# A minibinder on the loops and amino-terminal helix of Protein hit

The surface covered by the binder consisted of a short helix near the target's amino terminus and several neighbouring loops. It offered hydrophobic side chains, exposed backbone and scattered charges. The target was Protein hit from GvMRE, an endosymbiont of Glomus versiforme, and the binder was a 66-residue miniprotein that faced it with four strands and their adjoining loops.

Target sequence: MSNCPFCQIIKGEISAHIVAKDEKNKCLAFLDINPNSKGHTLIISTKVKEHAKNITELEEEDWNSILPLLKKVVEKLQNVFKPQGFNFITNMGEEAYQSVFHFHLHIIPKYGKKEEEKGFVWKVQKEKSIDLVTQAANKLKIELTKLN

Starting binder sequence: GKRPPKWKLVYRFNVKGRAVWIAQNLRDPNKVLLFASRRGETFVRRIRLDRLKKMSPEEILDFVLQ

Backbone model:
């Protein structure tokens, strides 16, 4: 048995609530079992052997299949739950909260204040960000652009 | 083929900054699979439900990763 739970979903060994599938079977969408908000959905690539662990390992063809499926999922979630917006998140690395090393994209509906406690919360850094930006630009050796 | 799934993911929790995923057998609820990852490698171990219920989250993580 594969050690990857998402591969087991693809193989049909572990059940999931399928929201939608790509017509070419390159990716599929299913509900997260611990949703951050009502309708929280995952899109995974369906390649099981030597699958991409994160977004940087996806082949271009696999990435290209994800956007049409994402649009279909968003349309379904908008029609049924009418959220105020969405966050689209893919985590890379354990410190960035990646727990399954099979590429997956979170689709997290955001609702108004009544459901804000359930969903993604953007934390703004309190300290001045200009020093951080300048330090990053220096290390990356890039310059501030000039607007005409 | 046409066989139904054998397992259902039933829960996920975090401990020591790592997630543990729990799957339960659909035909024998006493059979449980535990998944956890370390350094990009995923580990899976089988356990009985009654043993799992006696373990702390930290013990469960250590069990899966060993």
């Amino acid at each position: 048995m594969s050690n990857c739970p998402f591969c087991q979903i693809i193989k049909g060994e572990i059940s999931a609530h399928i929201v939608a599938k790509d017509e070419k079977n390159k990716c599929l969408a299913f509900l997260d079992i611990n949703p951050n908000s009502k309708g929280h959905t995952l899109i995974i690539s369906t390649k099981v052997k030597e699958h991409a662990k994160n977004i940087t390992e996806l082949e271009e063809e696999d990435w290209n299949s994800i956007l049409p499926l994402l649009k279909k999922v968003v349309e379904k979630l908008q029609n049924v739950f009418k959220p105020q917006g969405f966050n689209f998140i893919t985590n890379m690395g354990e410190e960035a909260y990646q727990s399954v090393f099979h590429f997956h994209l979170h689709i997290i509906p955001k609702y108004g204040k009544k459901e804000e406690e359930k969903g993604f919360v953007w934390k703004v850094q309190k300290e001045k960000s200009i020093d951080l930006v300048t330090q990053a630009a220096n290390k990356l050796k890039i310059e501030l652009t000039k607007l005409n | 083929g046409k066989r139904p799934p054998k397992w259902k993911l039933v829960y996920r929790f975090n401990v020591k900054g790592r997630a543990v995923w729990i799957a339960q057998n659909l035909r024998d609820p006493n059979k449980v699979l535990l998944f956890a990852s370390r350094r990009g490698e995923t580990f899976v171990r089988r356990i009985r439900l009654d043993r799992l219920k006696k373990m702390s989250p930290e013990e469960i993580l250590d069990f899966v990763l060993q």

All structures and binding effects here were computed, and experiments might show something different.

At the start, binder Lys6 and Trp7 paired their backbones with the target loop running from Glu13 to Ser15. Binder Leu9, Trp21 and Phe35 lay against a largely hydrophobic patch, while binder Arg12 and Arg18 formed salt bridges with target Asp32 and Glu94, respectively. Each trial was made from, and compared with, the current lead, meaning the best design up to that point.

## The central strands

In trial 1, the W21Q/R38N variant showed essentially unchanged predicted binding and was not kept. Binder Trp21, on the second strand, had rested against target Phe6, Ile33 and Val100 and hydrogen-bonded to Ser99. The smaller glutamine only grazed target Pro5, Ser99 and Val100, while binder position 38 stayed at the fringe of target Glu94. The contacts did not explain why losing so much aromatic surface cost so little.

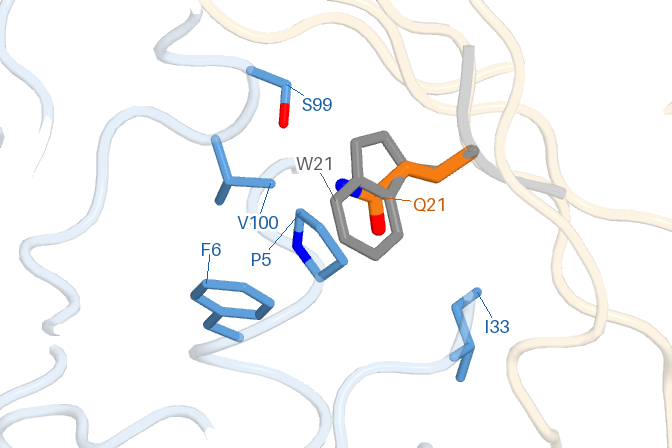
W21Q, with the old side chain in gray, the new one in orange, and target Pro5, Phe6, Ile33, Ser99 and Val100 in blue. Throughout, dashed lines are the polar contacts of just the one model drawn; a bond that most other predictions lack is treated as absent in the text.

In trial 2, L33T was predicted to make the binder neither tighter nor looser, and the starting design remained the current lead. Neither leucine nor threonine at this third-strand position held a steady contact with the target. Elsewhere, binder Thr42 gained packing against target Cys4 but lost its backbone hydrogen bond to target Asn3, and binder Phe35 also drew away from Asn3.

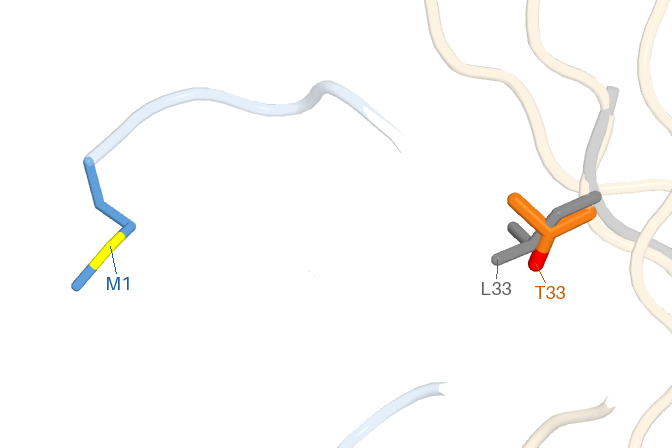
L33T, shown with target Met1.

The takeaway from trial 3, Y11D/W21V, was that modelled binding held steady, so the pair was set aside. Binder position 11 only skimmed target Ile33 and Asn34 with either side chain. Valine at position 21 kept just a faint touch on target Val100, and binder Ser37 lost its hydrogen bond to the backbone of target Ser99. In the starting design, at least, the large indole ring appeared dispensable.

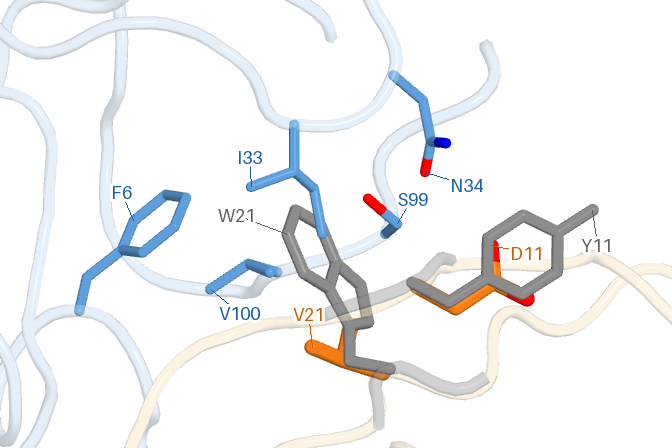
Y11D/W21V, shown with target Phe6, Ile33, Asn34, Ser99 and Val100.

## The first strand and nearby loops

In trial 4, the R12M/N14R change helped predicted binding, and this variant became the current lead. Methionine at binder position 12 still lay against target Asn34, although the backbone hydrogen bond to that residue and the salt bridge with target Asp32 were lost. Binder Asn14 had made no lasting contact, whereas Arg14 reached target Tyr97, packing against it and hydrogen-bonding to its backbone.

Nearby, binder Trp21 exchanged packing on target Phe6 for packing on Ser99, and binder Ser37 lost its bond to the Ser99 backbone. Arginine's length and hydrogen-bond donors suit a distant backbone carbonyl, so the new attachment may have outweighed the losses, but neither change was tested alone.

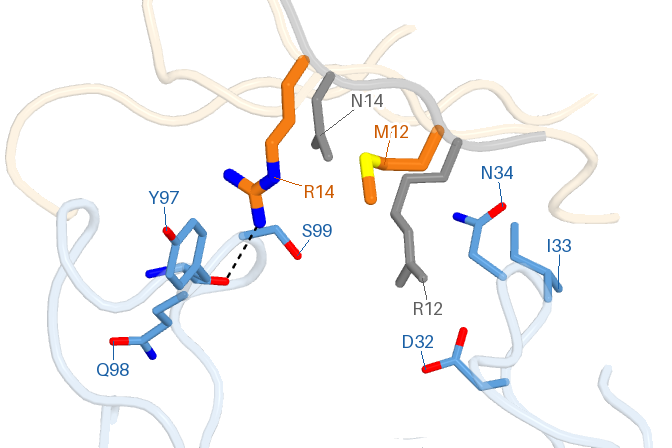
R12M/N14R, shown with target Asp32, Ile33, Asn34, Tyr97, Gln98 and Ser99.

In trial 5, K6R/W7Y had no expected effect on affinity and was not carried forward. Binder Arg6 added packing and a salt bridge with target Glu13. Binder Tyr7 covered target Ile14 as tryptophan had, and the backbone bonds to target Glu13 and Ser15 persisted. Recognition along this edge probably depended mainly on the main chain, and a salt bridge can add little when water competes for both charges.

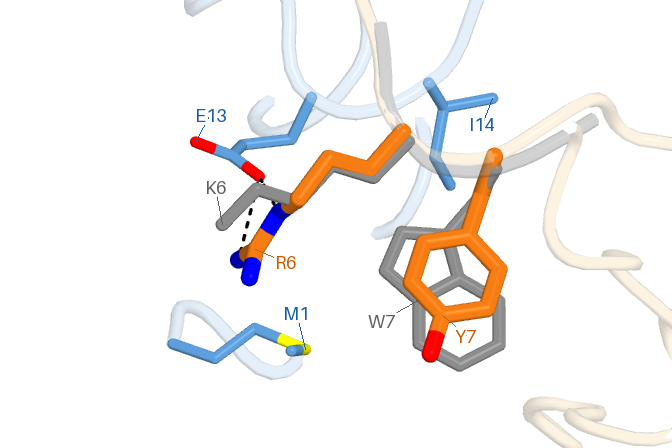
K6R/W7Y, shown with target Met1, Glu13 and Ile14.

For V10F/L26Y, in trial 6, the predicted outcome was a loss of affinity, and the pair was dropped. Phenylalanine at binder position 10 only brushed target Ile33, as valine had. In a binder loop, Tyr26 turned a marginal contact with target Ser15 into packing and a hydrogen bond, and binder Ser37 regained its bond to target Ser99. These added contacts did not account for the decline, which could not be assigned to either change.

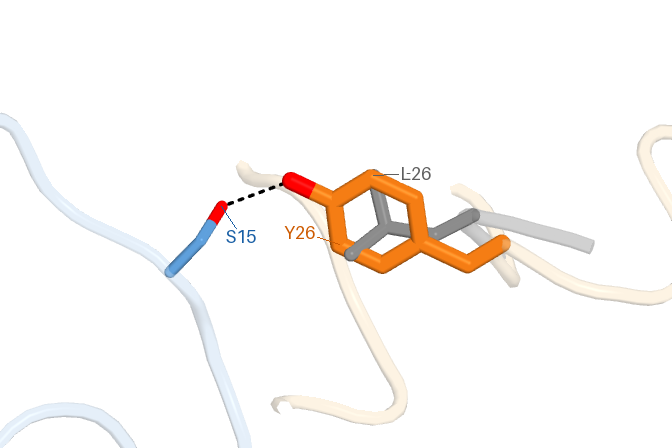
L26Y, shown with target Ser15.

## The fourth strand

In trial 7, the T42N variant showed better predicted binding and became the current lead. Binder Thr42 had engaged target Asn3 through packing and a backbone hydrogen bond. Asparagine lost that bond but settled against target Asn3, Cys4 and Phe101 and hydrogen-bonded to the Phe101 backbone. Binder Ser37 also recovered its bond to the backbone of target Ser99.

Because this change came alone, the gain belonged to it. An amide extends farther than threonine's hydroxyl, which plausibly let one residue bridge two target segments far apart in sequence.

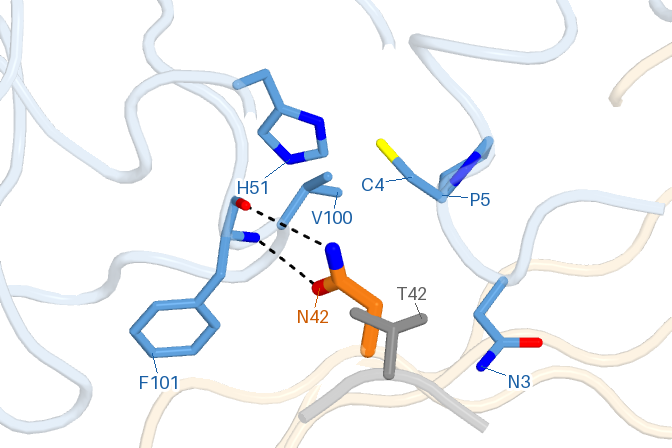
T42N, shown with target Asn3, Cys4, Pro5, His51, Val100 and Phe101.

## The hydrophobic patch and its rim

In trial 8, L9Y/R39K was predicted to make the binder looser than the current lead and was discarded. Binder Leu9, on the first strand, had packed against target Ile14 and Ile33. Tyrosine retained both, reached target Pro5 and Ile9, and hydrogen-bonded to the Pro5 backbone. Binder position 39 kept its backbone bond to target Glu94. A bulkier, polar-tipped ring may have fitted poorly among the isoleucines, although the contacts alone did not show this and the lysine could have contributed.

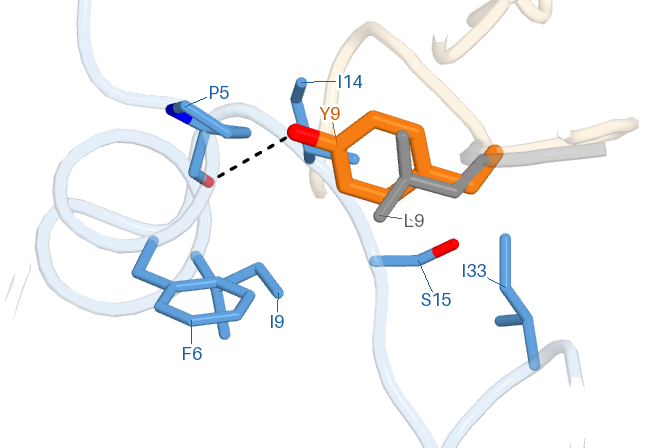
L9Y, shown with target Pro5, Phe6, Ile9, Ile14, Ser15 and Ile33.

With R18K, in trial 9, computed binding held steady, and arginine was retained. Either side chain at this second-strand position formed a salt bridge with target Glu94, suggesting that the acid accepted a lysine amine about as readily as a guanidinium group.

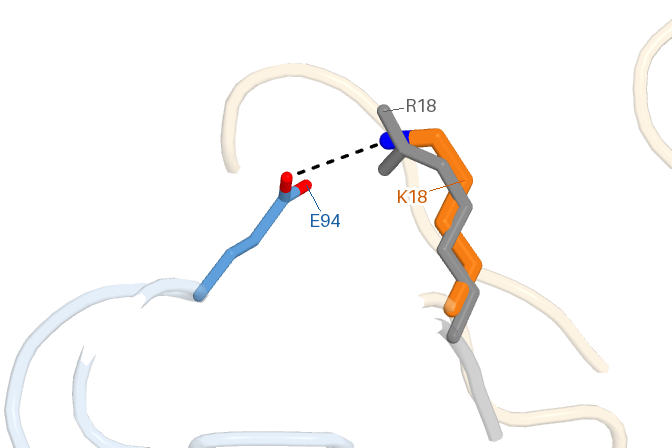
R18K, shown with target Glu94.

In trial 10, the L9K/W21H change hurt predicted binding severely and was rejected. Binder Lys9 still touched target Ile33 but lost Ile14. Binder His21 hydrogen-bonded to target Ser99 and stayed against Val100, but no longer covered Ile33. Farther away, binder Asn42 gained a backbone bond to target Asn3 and lost its packing on Cys4.

Placing a charge beside hydrophobic side chains while thinning their cover was a plausible cause. The earlier tolerance of glutamine and valine at position 21 pointed toward L9K, but those trials used a different background, and the two changes here may have compounded each other.

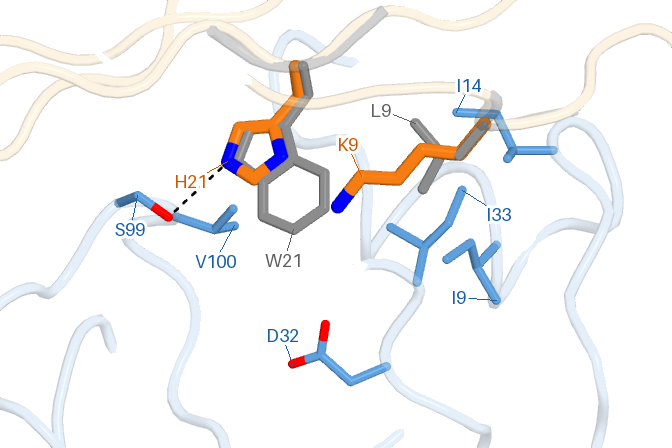
L9K/W21H, shown with target Ile9, Ile14, Asp32, Ile33, Ser99 and Val100.

No effect on affinity was expected from K6T in trial 11, and lysine stayed. Threonine in this binder loop preserved the main-chain hydrogen bond with target Glu13, an interaction that required neither a long side chain nor a positive charge.

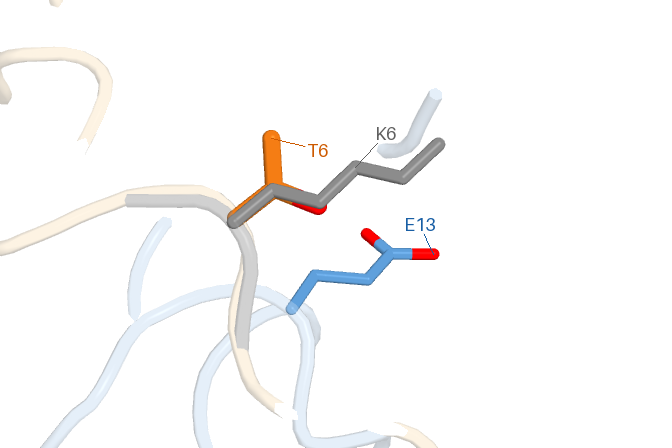
K6T, shown with target Glu13.

## Around the turn between the third and fourth strands

For E41D, in trial 12, the prediction was no appreciable change in affinity, and the current lead stood. Binder Glu41 had made only glancing contact with target Phe101, and the shorter aspartate merely skirted target Lys53 and Phe101. Despite the nearby positive charge, neither acid formed a steady salt bridge.

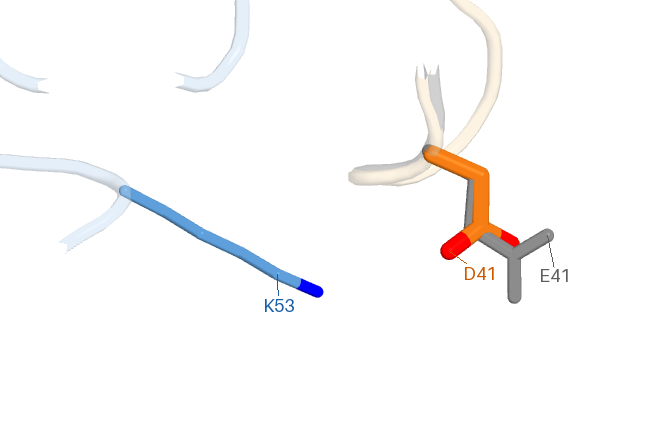
E41D, shown with target Lys53.

In trial 13, the S37A/R39G variant showed better modelled binding and became the current lead. Binder Ala37 remained against target Phe101, giving up serine's hydrogen bond to the backbone of target Ser99. Binder Gly39 preserved the backbone bond to target Glu94, and binder Asn42 gained one to target Asn3.

Both side chains had become smaller. A methyl group may have suited the aromatic neighbour better than a hydroxyl, and glycine may have let the turn adopt a more comfortable shape. Their separate contributions remained unknown.

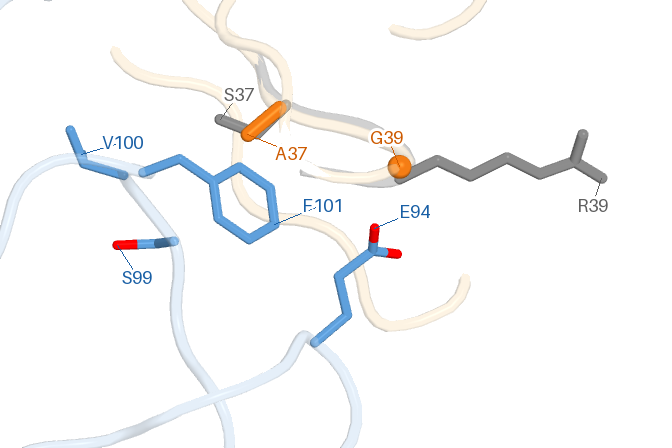
S37A/R39G, shown with target Glu94, Ser99, Val100 and Phe101.

In trial 14, N42S was predicted to make the binder looser, so asparagine was retained. Binder Ser42 kept the packing and backbone bond with target Asn3, but lost target Cys4 and both the packing and the hydrogen bond at Phe101. Like threonine before it, serine seemed too short to span the two target segments.

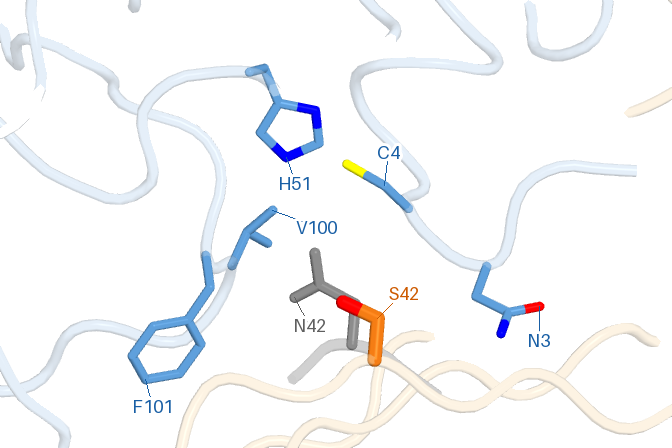
N42S, shown with target Asn3, Cys4, His51, Val100 and Phe101.

## The paired edge and the face of the sheet

When K6T recurred in trial 15, now on the newer lead, the takeaway was that predicted binding held steady, and it was again left out. The main-chain bond to target Glu13 survived. Binder Asn42 lost its backbone bond to target Asn3, which suggested that this intermittent bond mattered little by itself.

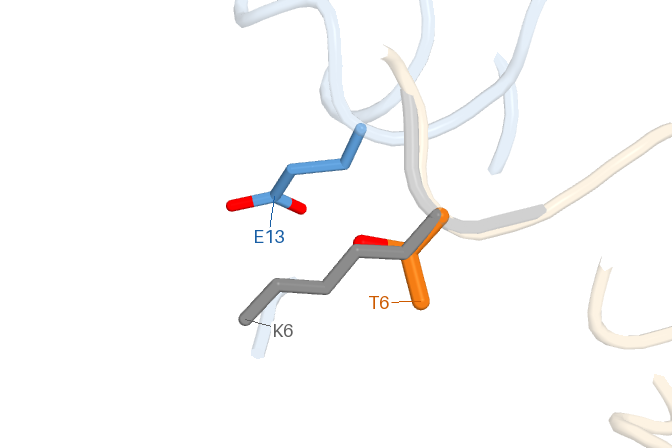
K6T, shown beside target Glu13.

In trial 16, the W21Y/F43Y change was neutral for predicted binding and was not adopted. Binder Tyr21 reproduced tryptophan's packing on target Ile33, Ser99 and Val100 and its hydrogen bond to Ser99, consistent with both being aromatic residues that carry a donor. On the fourth strand, binder position 43 scarcely reached target Asn3 with either ring.

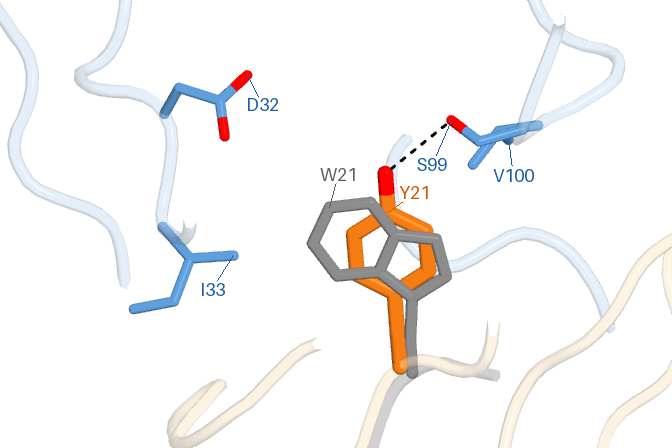
W21Y, shown with target Asp32, Ile33, Ser99 and Val100.

## The interface as a whole

The best design overall came from trial 13 and carried R12M/N14R/S37A/R39G/T42N. It was predicted to bind far better than the starting design, and its interface was modelled with confidence.

Final binder sequence: GKRPPKWKLVYMFRVKGRAVWIAQNLRDPNKVLLFAARGGENFVRRIRLDRLKKMSPEEILDFVLQ

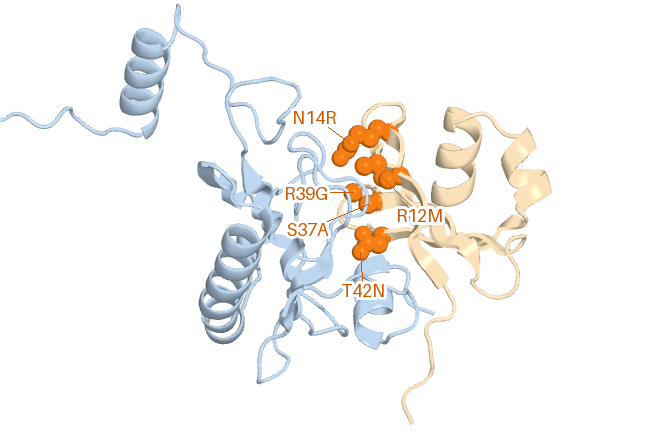
The final complex, with the target in pale blue, the binder in pale orange, and the side chains that differ from the start as orange spheres.

The predictions favored a binder that paired its backbone at positions 6 and 7 with target Glu13 and Ser15, and covered the hydrophobic patch with Leu9, Phe35 and a tryptophan or tyrosine at position 21, although smaller residues had been tolerated at 21 early on. The clearest preference was for asparagine at binder position 42, linking target Asn3 and Cys4 to Phe101. Also favored, as pairs, were binder Met12 with an Arg14 that reached target Tyr97, and small residues at binder positions 37 and 39. Either arginine or lysine at position 18 served opposite target Glu94.

The predictions argued against short hydroxyl side chains at position 42 and, less certainly because the changes came in pairs, against a charged or bulky polar residue at position 9 or added aromatic rings at positions 10 and 26 together. Extra contacts alone were a poor guide on this surface, where several were added without any gain in predicted affinity.